# Minibinder design against a Nocardia Imm51 family immunity protein

A tryptophan in a helix near the N terminus is the most distinctive residue of this site on an Imm51 family immunity protein from Nocardia. The site also includes a longer helix, beta strand residues and loops bearing acidic side chains.

Target sequence, possibly a single domain of the protein: GYDWAGVARSVVHSRLPDVAERIRFDPEAGMFVAYGTDPDALRELGAVLRDAVHDHELLAEFISTGDPEWFD

Starting minibinder, 92 residues: MSKAKKFYVVGVLDLPARRGEDSEDYKTAIVVFFEVREDESREEAIREVVRKFRRKLERRFGKVASPSEIEEALEELERRMRRALEELEAEQ

Modelled complex:
């Protein structure tokens, strides 16, 4: 949960910077929610997260390029 | 104690909330990400996620989504979670 919220923040920062401030996160243990007023951006976030679940190199890239503060 | 392997599920939900209201906060797609341990009952994990998500929807969107719209979103979440878990099992 918490580490994956950091991955999601990294995805938004690197792939969706234009709408980053319109995407909000509500993380908790074992789960998180991202929401906002831009459905296409959120669908893209979901698609990238699904790819990262299945592709360890992609996941590692998001972890390594993300802000360490996002991963706690 | 050894770490249990985890499976991760991503669902993307449109709230079936009304369009045409003046509030921008109710016009949302919602991404739900959750994890299921390999040694965990998948049905119990789904029920727990659905329970938590209901609470979040009622708290954050109860002003713009009717109870029936919330129930529909929860049913859609459950369907997507089951489909995603079936796909993960098929990849084993």
């Amino acid at each position: 949960g918490y580490d994956w919220a950091g991955v999601a923040r990294s995805v938004v920062h690197s792939r969706l910077p234009d709408v980053a401030e319109r995407i909000r996160f509500d993380p908790e243990a074992g789960m998180f929610v991202a929401y906002g007023t831009d459905p296409d951006a959120l669908r893209e976030l979901g698609a990238v997260l699904r790819d990262a679940v299945h592709d360890h190199e992609l996941l590692a890239e998001f972890i390594s390029t993300g802000d360490p503060e996002w991963f706690d | 104690m050894s770490k249990a392997k985890k499976f991760y599920v991503v669902g993307v939900l449109d709230l079936p909330a009304r369009r045409g209201e003046d509030s921008e906060d109710y016009k949302t797609a919602i991404v739900v990400f959750f994890e299921v341990r390999e040694d965990e009952s998948r049905e119990e994990a789904i029920r727990e996620v659905v329970r938590k998500f209901r609470r979040k929807l009622e708290r954050r969107f109860g002003k713009v989504a009717s109870p029936s719209e919330i129930e529909e979103a929860l049913e859609e979440l459950e369907r997507r979670m089951r489909r995603a878990l079936e796909e993960l099992e098929a990849e084993q």

All structures and binding effects here are computed, and none has been checked by experiment. Each design applies one or more swaps to the template, meaning the best binder so far, and is compared with it.

## Design 1: K52R

Binding after K52R is predicted to be stronger. The starting binder has no reliable modeled placement on the target. With the swap, Arg52 in the binder's first helix forms a salt bridge with target Glu28, hydrogen bonds to the backbone of target Ala29 and rests against target Met31. Arginine's broad guanidinium group can engage several partners at once, which plausibly anchors it to this acidic loop better than lysine. This design becomes the template.

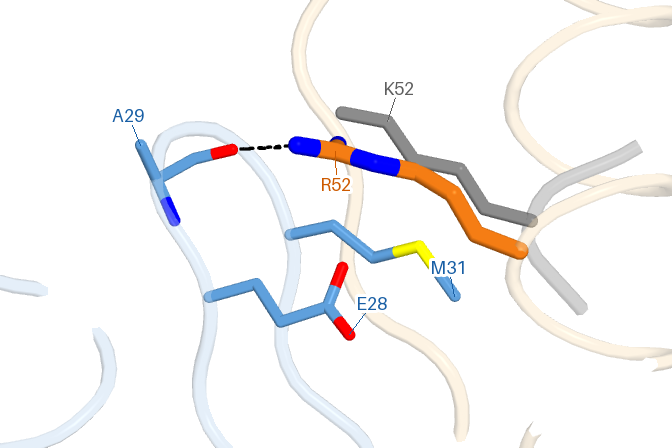
K52R beside target Glu28, Ala29 and Met31, with the old side chain in gray, the new one in orange and target residues in blue. Dashes in these pictures mark polar contacts in a single prediction; some don't hold up in repeat predictions, and the text doesn't count them.

## Design 2: F33L+F53N

F33L+F53N leaves the binder's predicted hold on the target looser. In the template, Phe33 on the binder's second strand lies against target Trp4 and Phe32 and pairs with the latter's backbone. Binder Phe53, in the first helix, covers target Met31 and Val33. After the swaps, the complex no longer models reliably. Polar asparagine seems a poor partner for that greasy patch, but the two effects are not separated. The template stays.

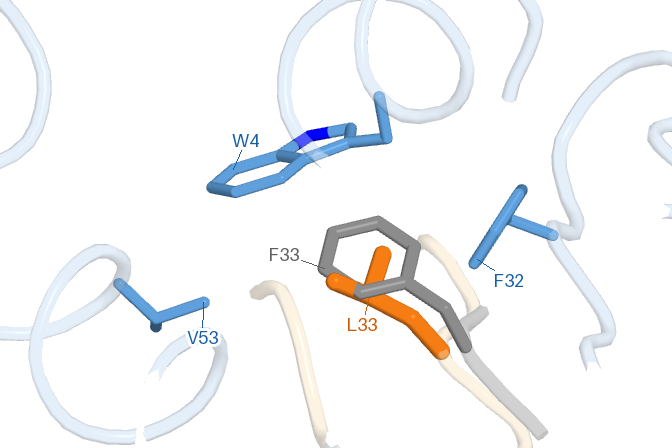
F33L with target Trp4, Phe32 and Val53.

## Design 3: F7H

For the F7H variant, modeled binding to the target improves. Phe7, on the binder's first strand, has no persistent target contact, whereas His7 settles against target Trp4 and Val53. The smaller, more polar ring may fit this edge of the interface more easily. F7H is carried forward.

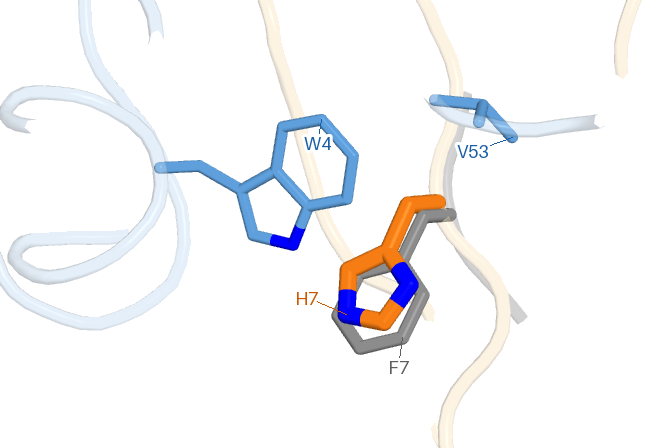
F7H with target Trp4 and Val53.

## Design 4: K27I

Should K27I be made, recognition of the target is expected to deteriorate. On the binder's second strand, Lys27 only grazes target Thr37, and Ile27 likewise grazes target Gly36 and Thr37, which explains little. Farther away, binder His7 leaves target Trp4 and Val53, while binder Val10 replaces Val9 against target Gly46 and binder Phe33 reaches target Val53. The swap is not kept.

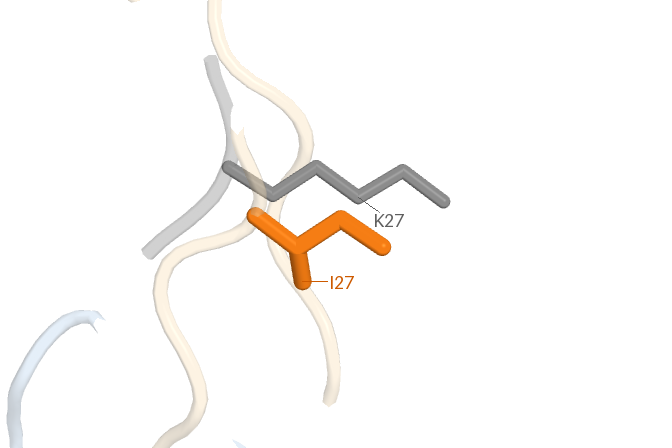
K27I, with no target residue near enough to be drawn.

## Design 5: F53L+R55N+K56N+R60L

The F53L+R55N+K56N+R60L variant is predicted to bind far more weakly than the template. All four swaps lie in the binder's first helix. Lys56 forms salt bridges with target Asp26 and Glu28, while Asn56 manages only a hydrogen bond to that glutamate. Binder Arg60 pairs with target Asp26 and hydrogen bonds to target Tyr35, while Leu60 merely leans on the tyrosine.

Binder Leu53 keeps target Met31 but loses target Val33, and binder position 55 has no lasting contact either way. Removing positive charge opposite the acidic loop is a likely cause, and a new salt bridge from binder Asp14 to target Arg43 does not compensate. The template stays.

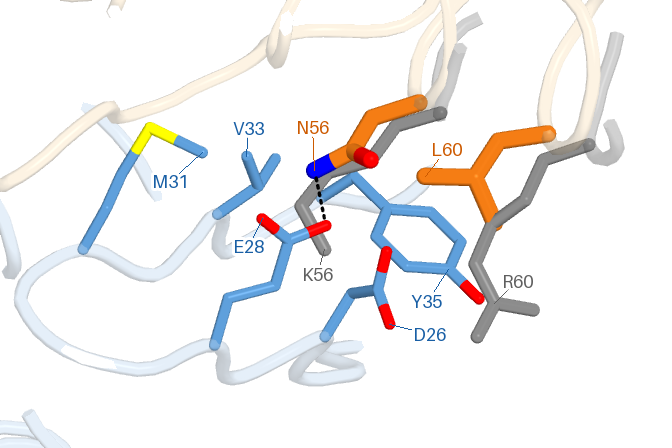
K56N and R60L with target Asp26, Glu28, Met31, Val33 and Tyr35.

## Design 6: V9Q+K56F

Computed binding after V9Q+K56F is weaker. On the binder's first strand, Val9 touches target Gly46 and Leu49. Gln9 instead hydrogen bonds to that glycine's backbone and lies along target Arg50. Binder Phe56 sits against target Asp26, Val33 and Tyr35 but cannot form the lysine's salt bridges. As in design 5, lost charge pairing may be responsible, though neither swap is isolated. Both are dropped.

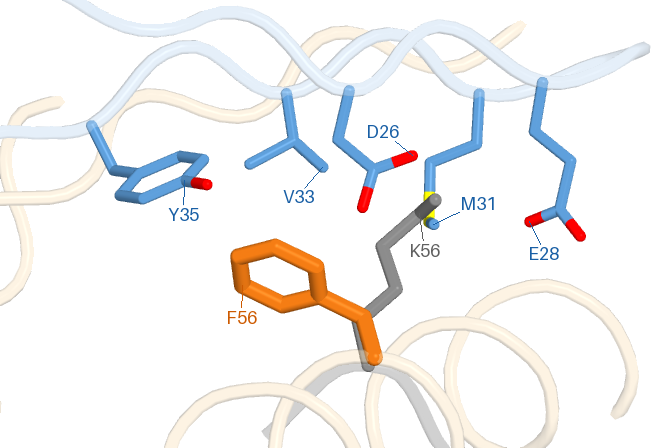
K56F with target Asp26, Glu28, Met31, Val33 and Tyr35.

## Design 7: M1N+S2P+A29T+F33L

M1N+S2P+A29T+F33L leaves the modeled hold on the target tighter. The binder's first two residues have no stable contacts before or after. On its second strand, Thr29 retains alanine's backbone pairing with target Gly36 and its packing against target Pro39 and Leu42. Binder Leu33 similarly preserves the contacts with target Trp4 and Phe32.

The visible change is on the binder's first strand: Tyr8 takes over from His7 at target Trp4 and Val53, and Val10 from Val9 at target Gly46. Design 4 shows part of this shift with the opposite outcome, so the reason for the gain is unclear. Leucine is evidently tolerated at binder position 33, which points toward F53N as the trouble in design 2. All four swaps enter the template.

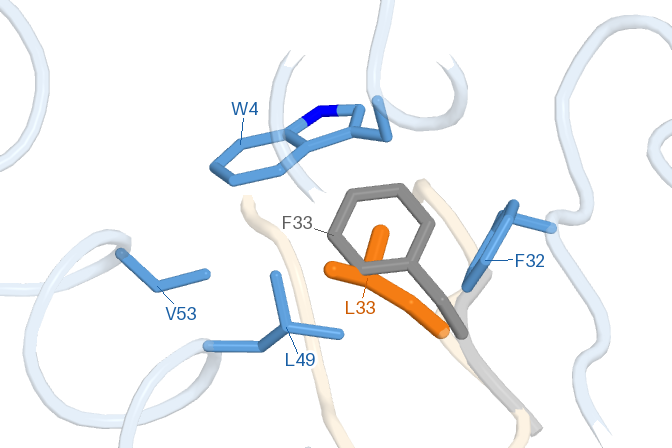
F33L with target Trp4, Phe32, Leu49 and Val53.

## Design 8: V10W+V31Y

For the V10W+V31Y variant, predicted binding deteriorates sharply. Binder Val10 nestles against Gly46, Leu49, Arg50 and Val53 of the target helix, with a backbone hydrogen bond to that arginine. Trp10 retains only packing on the arginine. Binder Tyr31 keeps valine's backbone pairing with target Ala34 but trades target Leu42 for Phe32 and Leu49. Binder Val12 and Asp14 also lose target Arg43. Large rings probably prevent the strands from lying close to the helix. The template stays.

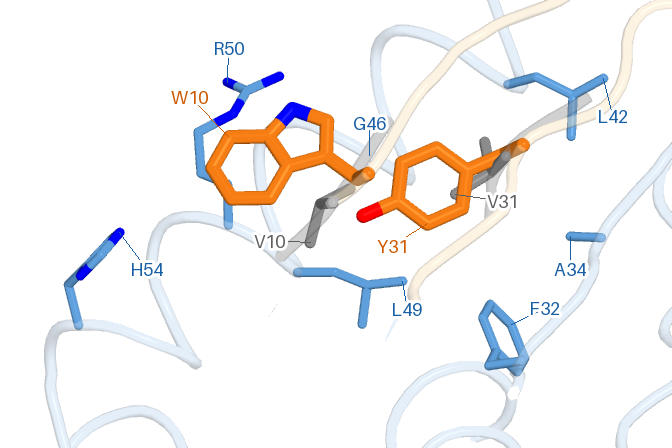
V10W and V31Y with target Phe32, Ala34, Leu42, Gly46, Leu49, Arg50 and His54.

## Design 9: E35D+F61Y

Should E35D+F61Y be made, recognition is predicted to deteriorate greatly. On the binder's second strand, Asp35 keeps the backbone bond to target Gly30 but loses glutamate's packing there. In the binder's first helix, Phe61 rests on target Tyr35, which Tyr61 hardly reaches. Both swaps look conservative, and these modest contact losses do not fully explain so large a drop. Neither is kept.

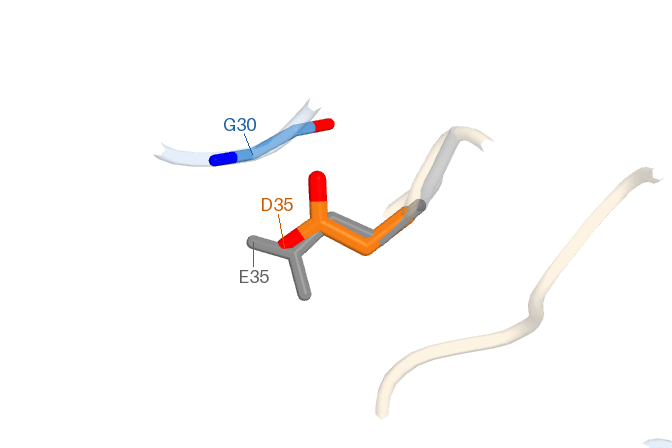
E35D with target Gly30.

## Design 10: T29V+L33F+E35D+R52Q

The T29V+L33F+E35D+R52Q variant is modeled as binding much more weakly than the template. Binder Gln52 only brushes target Glu28 and Met31, without arginine's salt bridge or hydrogen bond. Binder Val29 adds packing on target Arg43 but loses backbone pairing with target Gly36, and binder Asp35 again loses packing on target Gly30. Binder Phe33 extends to target Leu49 and Val53, without rescuing the design. Given design 1, losing Arg52 probably contributes. The template stays.

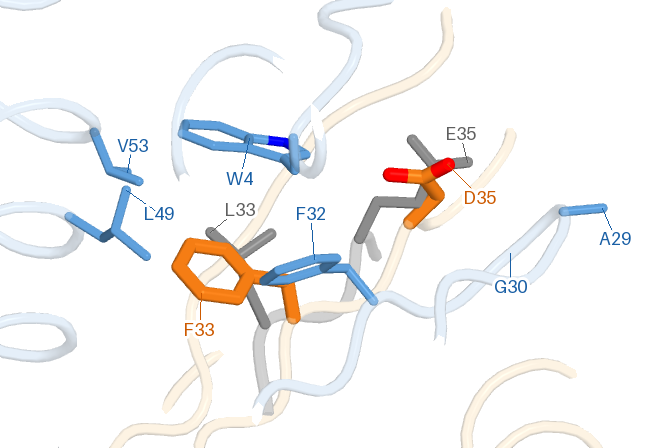
L33F and E35D with target Trp4, Ala29, Gly30, Phe32, Leu49 and Val53.

## Design 11: Y8A+K27I

Binding after Y8A+K27I is predicted to be stronger. Binder Ala8 gives up tyrosine's contact with target Tyr2 but still meets target Trp4 and Val53. Binder Glu35 now packs against and hydrogen bonds to that tryptophan, perhaps because removing the tyrosine ring makes room. Binder Ile27, like the lysine, just skims target Gly36 and Thr37, while binder Tyr26 gains contact with that threonine. K27I alone is unfavorable on an earlier template, so Y8A is the likelier contributor, though untested alone. Both are carried forward.

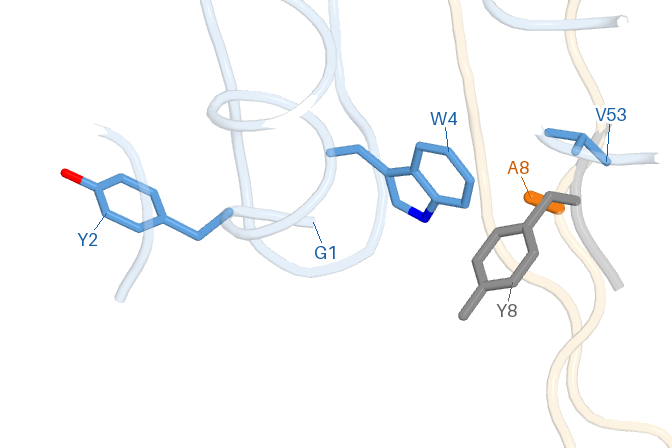
Y8A with target Gly1, Tyr2, Trp4 and Val53.

## Design 12: V12I+D14S+I30Y+E35R

V12I+D14S+I30Y+E35R leaves the predicted hold far looser. On the binder's first strand, Ile12 touches target Arg43 as valine does, but Ser14 cannot replace aspartate's salt bridge to it. On the second strand, Tyr30 meets target Val33 where isoleucine meets target Tyr35. Binder Arg35 loses glutamate's contacts with target Trp4 and Gly30, and binder Phe61 leaves target Tyr35. Losing both acidic anchors plausibly matters, but no swap can be singled out. The template stays.

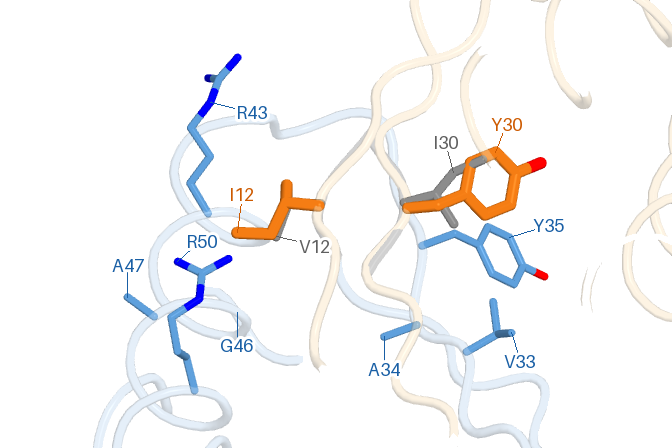
V12I and I30Y with target Val33, Ala34, Tyr35, Arg43, Gly46, Ala47 and Arg50.

## Design 13: V10P

For the V10P variant, computed binding deteriorates markedly. Binder Pro10 still touches target Arg50 but loses valine's backbone hydrogen bond to it and the packing against target Gly46 and Leu49. Proline fits beta strands poorly, and may seat this one less snugly in this template. The swap is dropped.

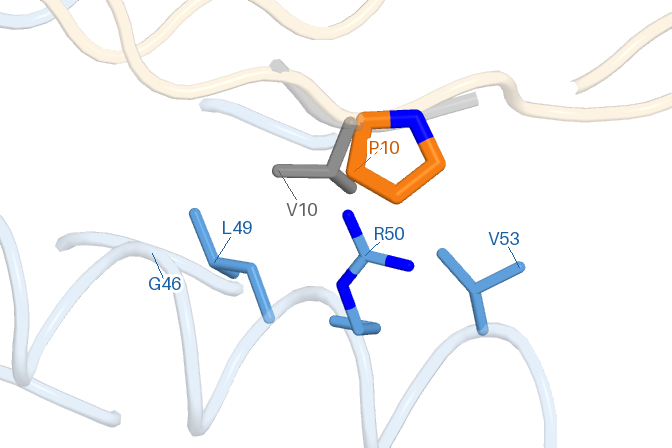
V10P with target Gly46, Leu49, Arg50 and Val53.

## Design 14: T28E+F34V

Should T28E+F34V be made, recognition is expected to improve. Both swaps lie on the binder's second strand. Its Thr28 rests on target Tyr35, whereas Glu28 hydrogen bonds to the backbone of target Gly36. Binder Phe34 scarcely meets target Gly30 and Met31, whereas the compact, strand-favoring Val34 packs against that methionine. Binder Val32 and Lys56 lose contact with the methionine, and binder Phe53 gains target Val33. Either swap could account for the gain, and both join the template.

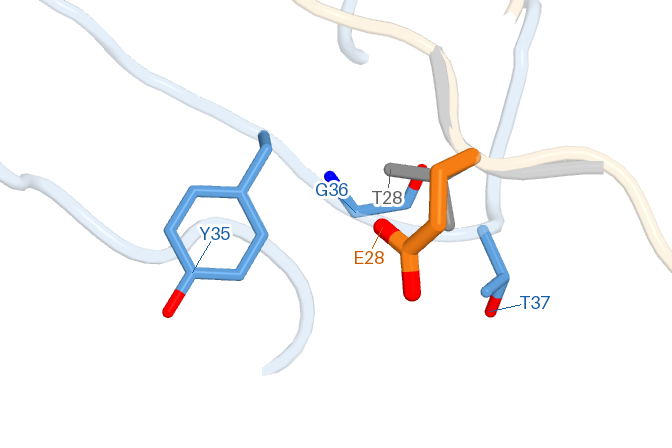
T28E with target Tyr35, Gly36 and Thr37.

## Design 15: V12L+E35D

The V12L+E35D variant is predicted to bind more weakly than the template. Binder Leu12 keeps valine's contact with target Arg43. The shorter binder Asp35 still hydrogen bonds to target Trp4 and Gly30, but loses packing on target Gly1 and Trp4 and a hydrogen bond to the backbone of target Tyr2. Binder Asp14 loses its salt bridge, and binder Val10 its contact with target Leu49 and backbone bond to target Arg50. Every design containing E35D fares worse, suggesting that glutamate's reach matters, although this swap never appears alone. The template stays.

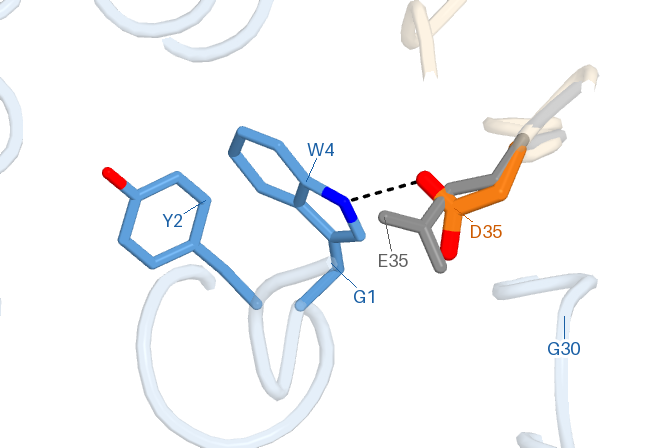
E35D with target Gly1, Tyr2, Trp4 and Gly30.

## Design 16: V10P+E21R

Modeled binding after V10P+E21R is about the same. Binder Pro10 again loses target Gly46, Leu49 and the backbone bond to target Arg50, but now packs on Val53 as well as that arginine. Binder position 21, in a loop, has no lasting contact as either residue. The contacts do not explain why proline is tolerated here, and both the template and the accompanying swap differ from design 13. The template stays.

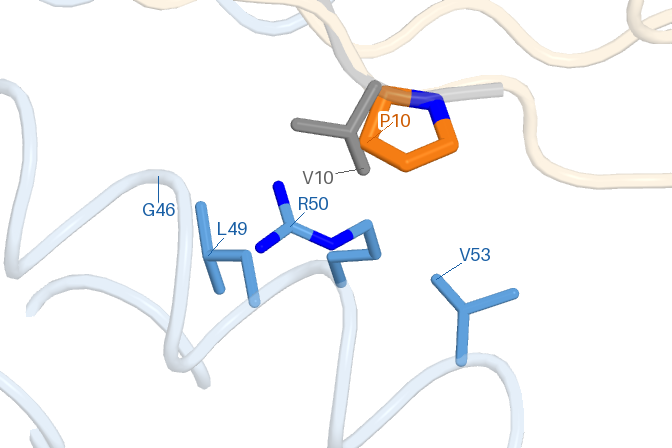
V10P with target Gly46, Leu49, Arg50 and Val53.

## Final binder

The best binder is design 14, carrying M1N+S2P+F7H+Y8A+K27I+T28E+A29T+F33L+F34V+K52R. It is predicted to bind far better than the starting sequence, with a confidently modeled interface.

Final sequence: NPKAKKHAVVGVLDLPARRGEDSEDYIETIVVLVEVREDESREEAIREVVRRFRRKLERRFGKVASPSEIEEALEELERRMRRALEELEAEQ

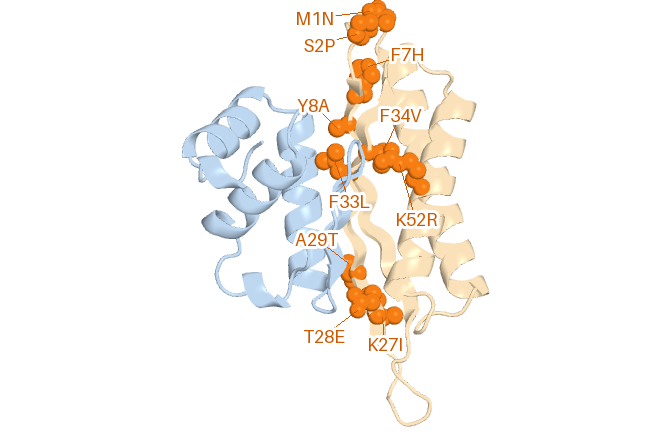
The final complex, with the target in pale blue, the binder in pale orange and side chains that differ from the start as orange spheres.

## What the target wants

The predictions favor a binder strand paired along the target's own, with binder positions 29, 31, 33 and 35 bonding to the backbones of target Gly36, Ala34, Phe32 and Gly30. Modest side chains suit the face toward the target's helices: binder Ala8, Val10, Val12, Thr29, Val31 and Leu33. Binder Glu35 has the length to engage target Trp4 and the N terminus beside it.

Across the sheet, the models favor hydrophobic cover, with binder Val32, Val34 and Phe53 over target Met31 and Val33, and binder Phe61 on target Tyr35. They also favor matched charges: binder Arg52, Lys56 and Arg60 facing target Asp26 and Glu28, and binder Asp14 facing target Arg43. Arg52 has the most direct support, since it helps as a lone swap.

Judging mostly from combined swaps, the predictions argue against neutralizing those charges, shortening or reversing binder Glu35, replacing binder Phe53 with smaller residues, or putting large rings at binder positions 10 and 31. Proline at binder position 10 is neutral at best. Binder Arg80 remains near the like-charged target Arg50, a possible repulsion that no design tests.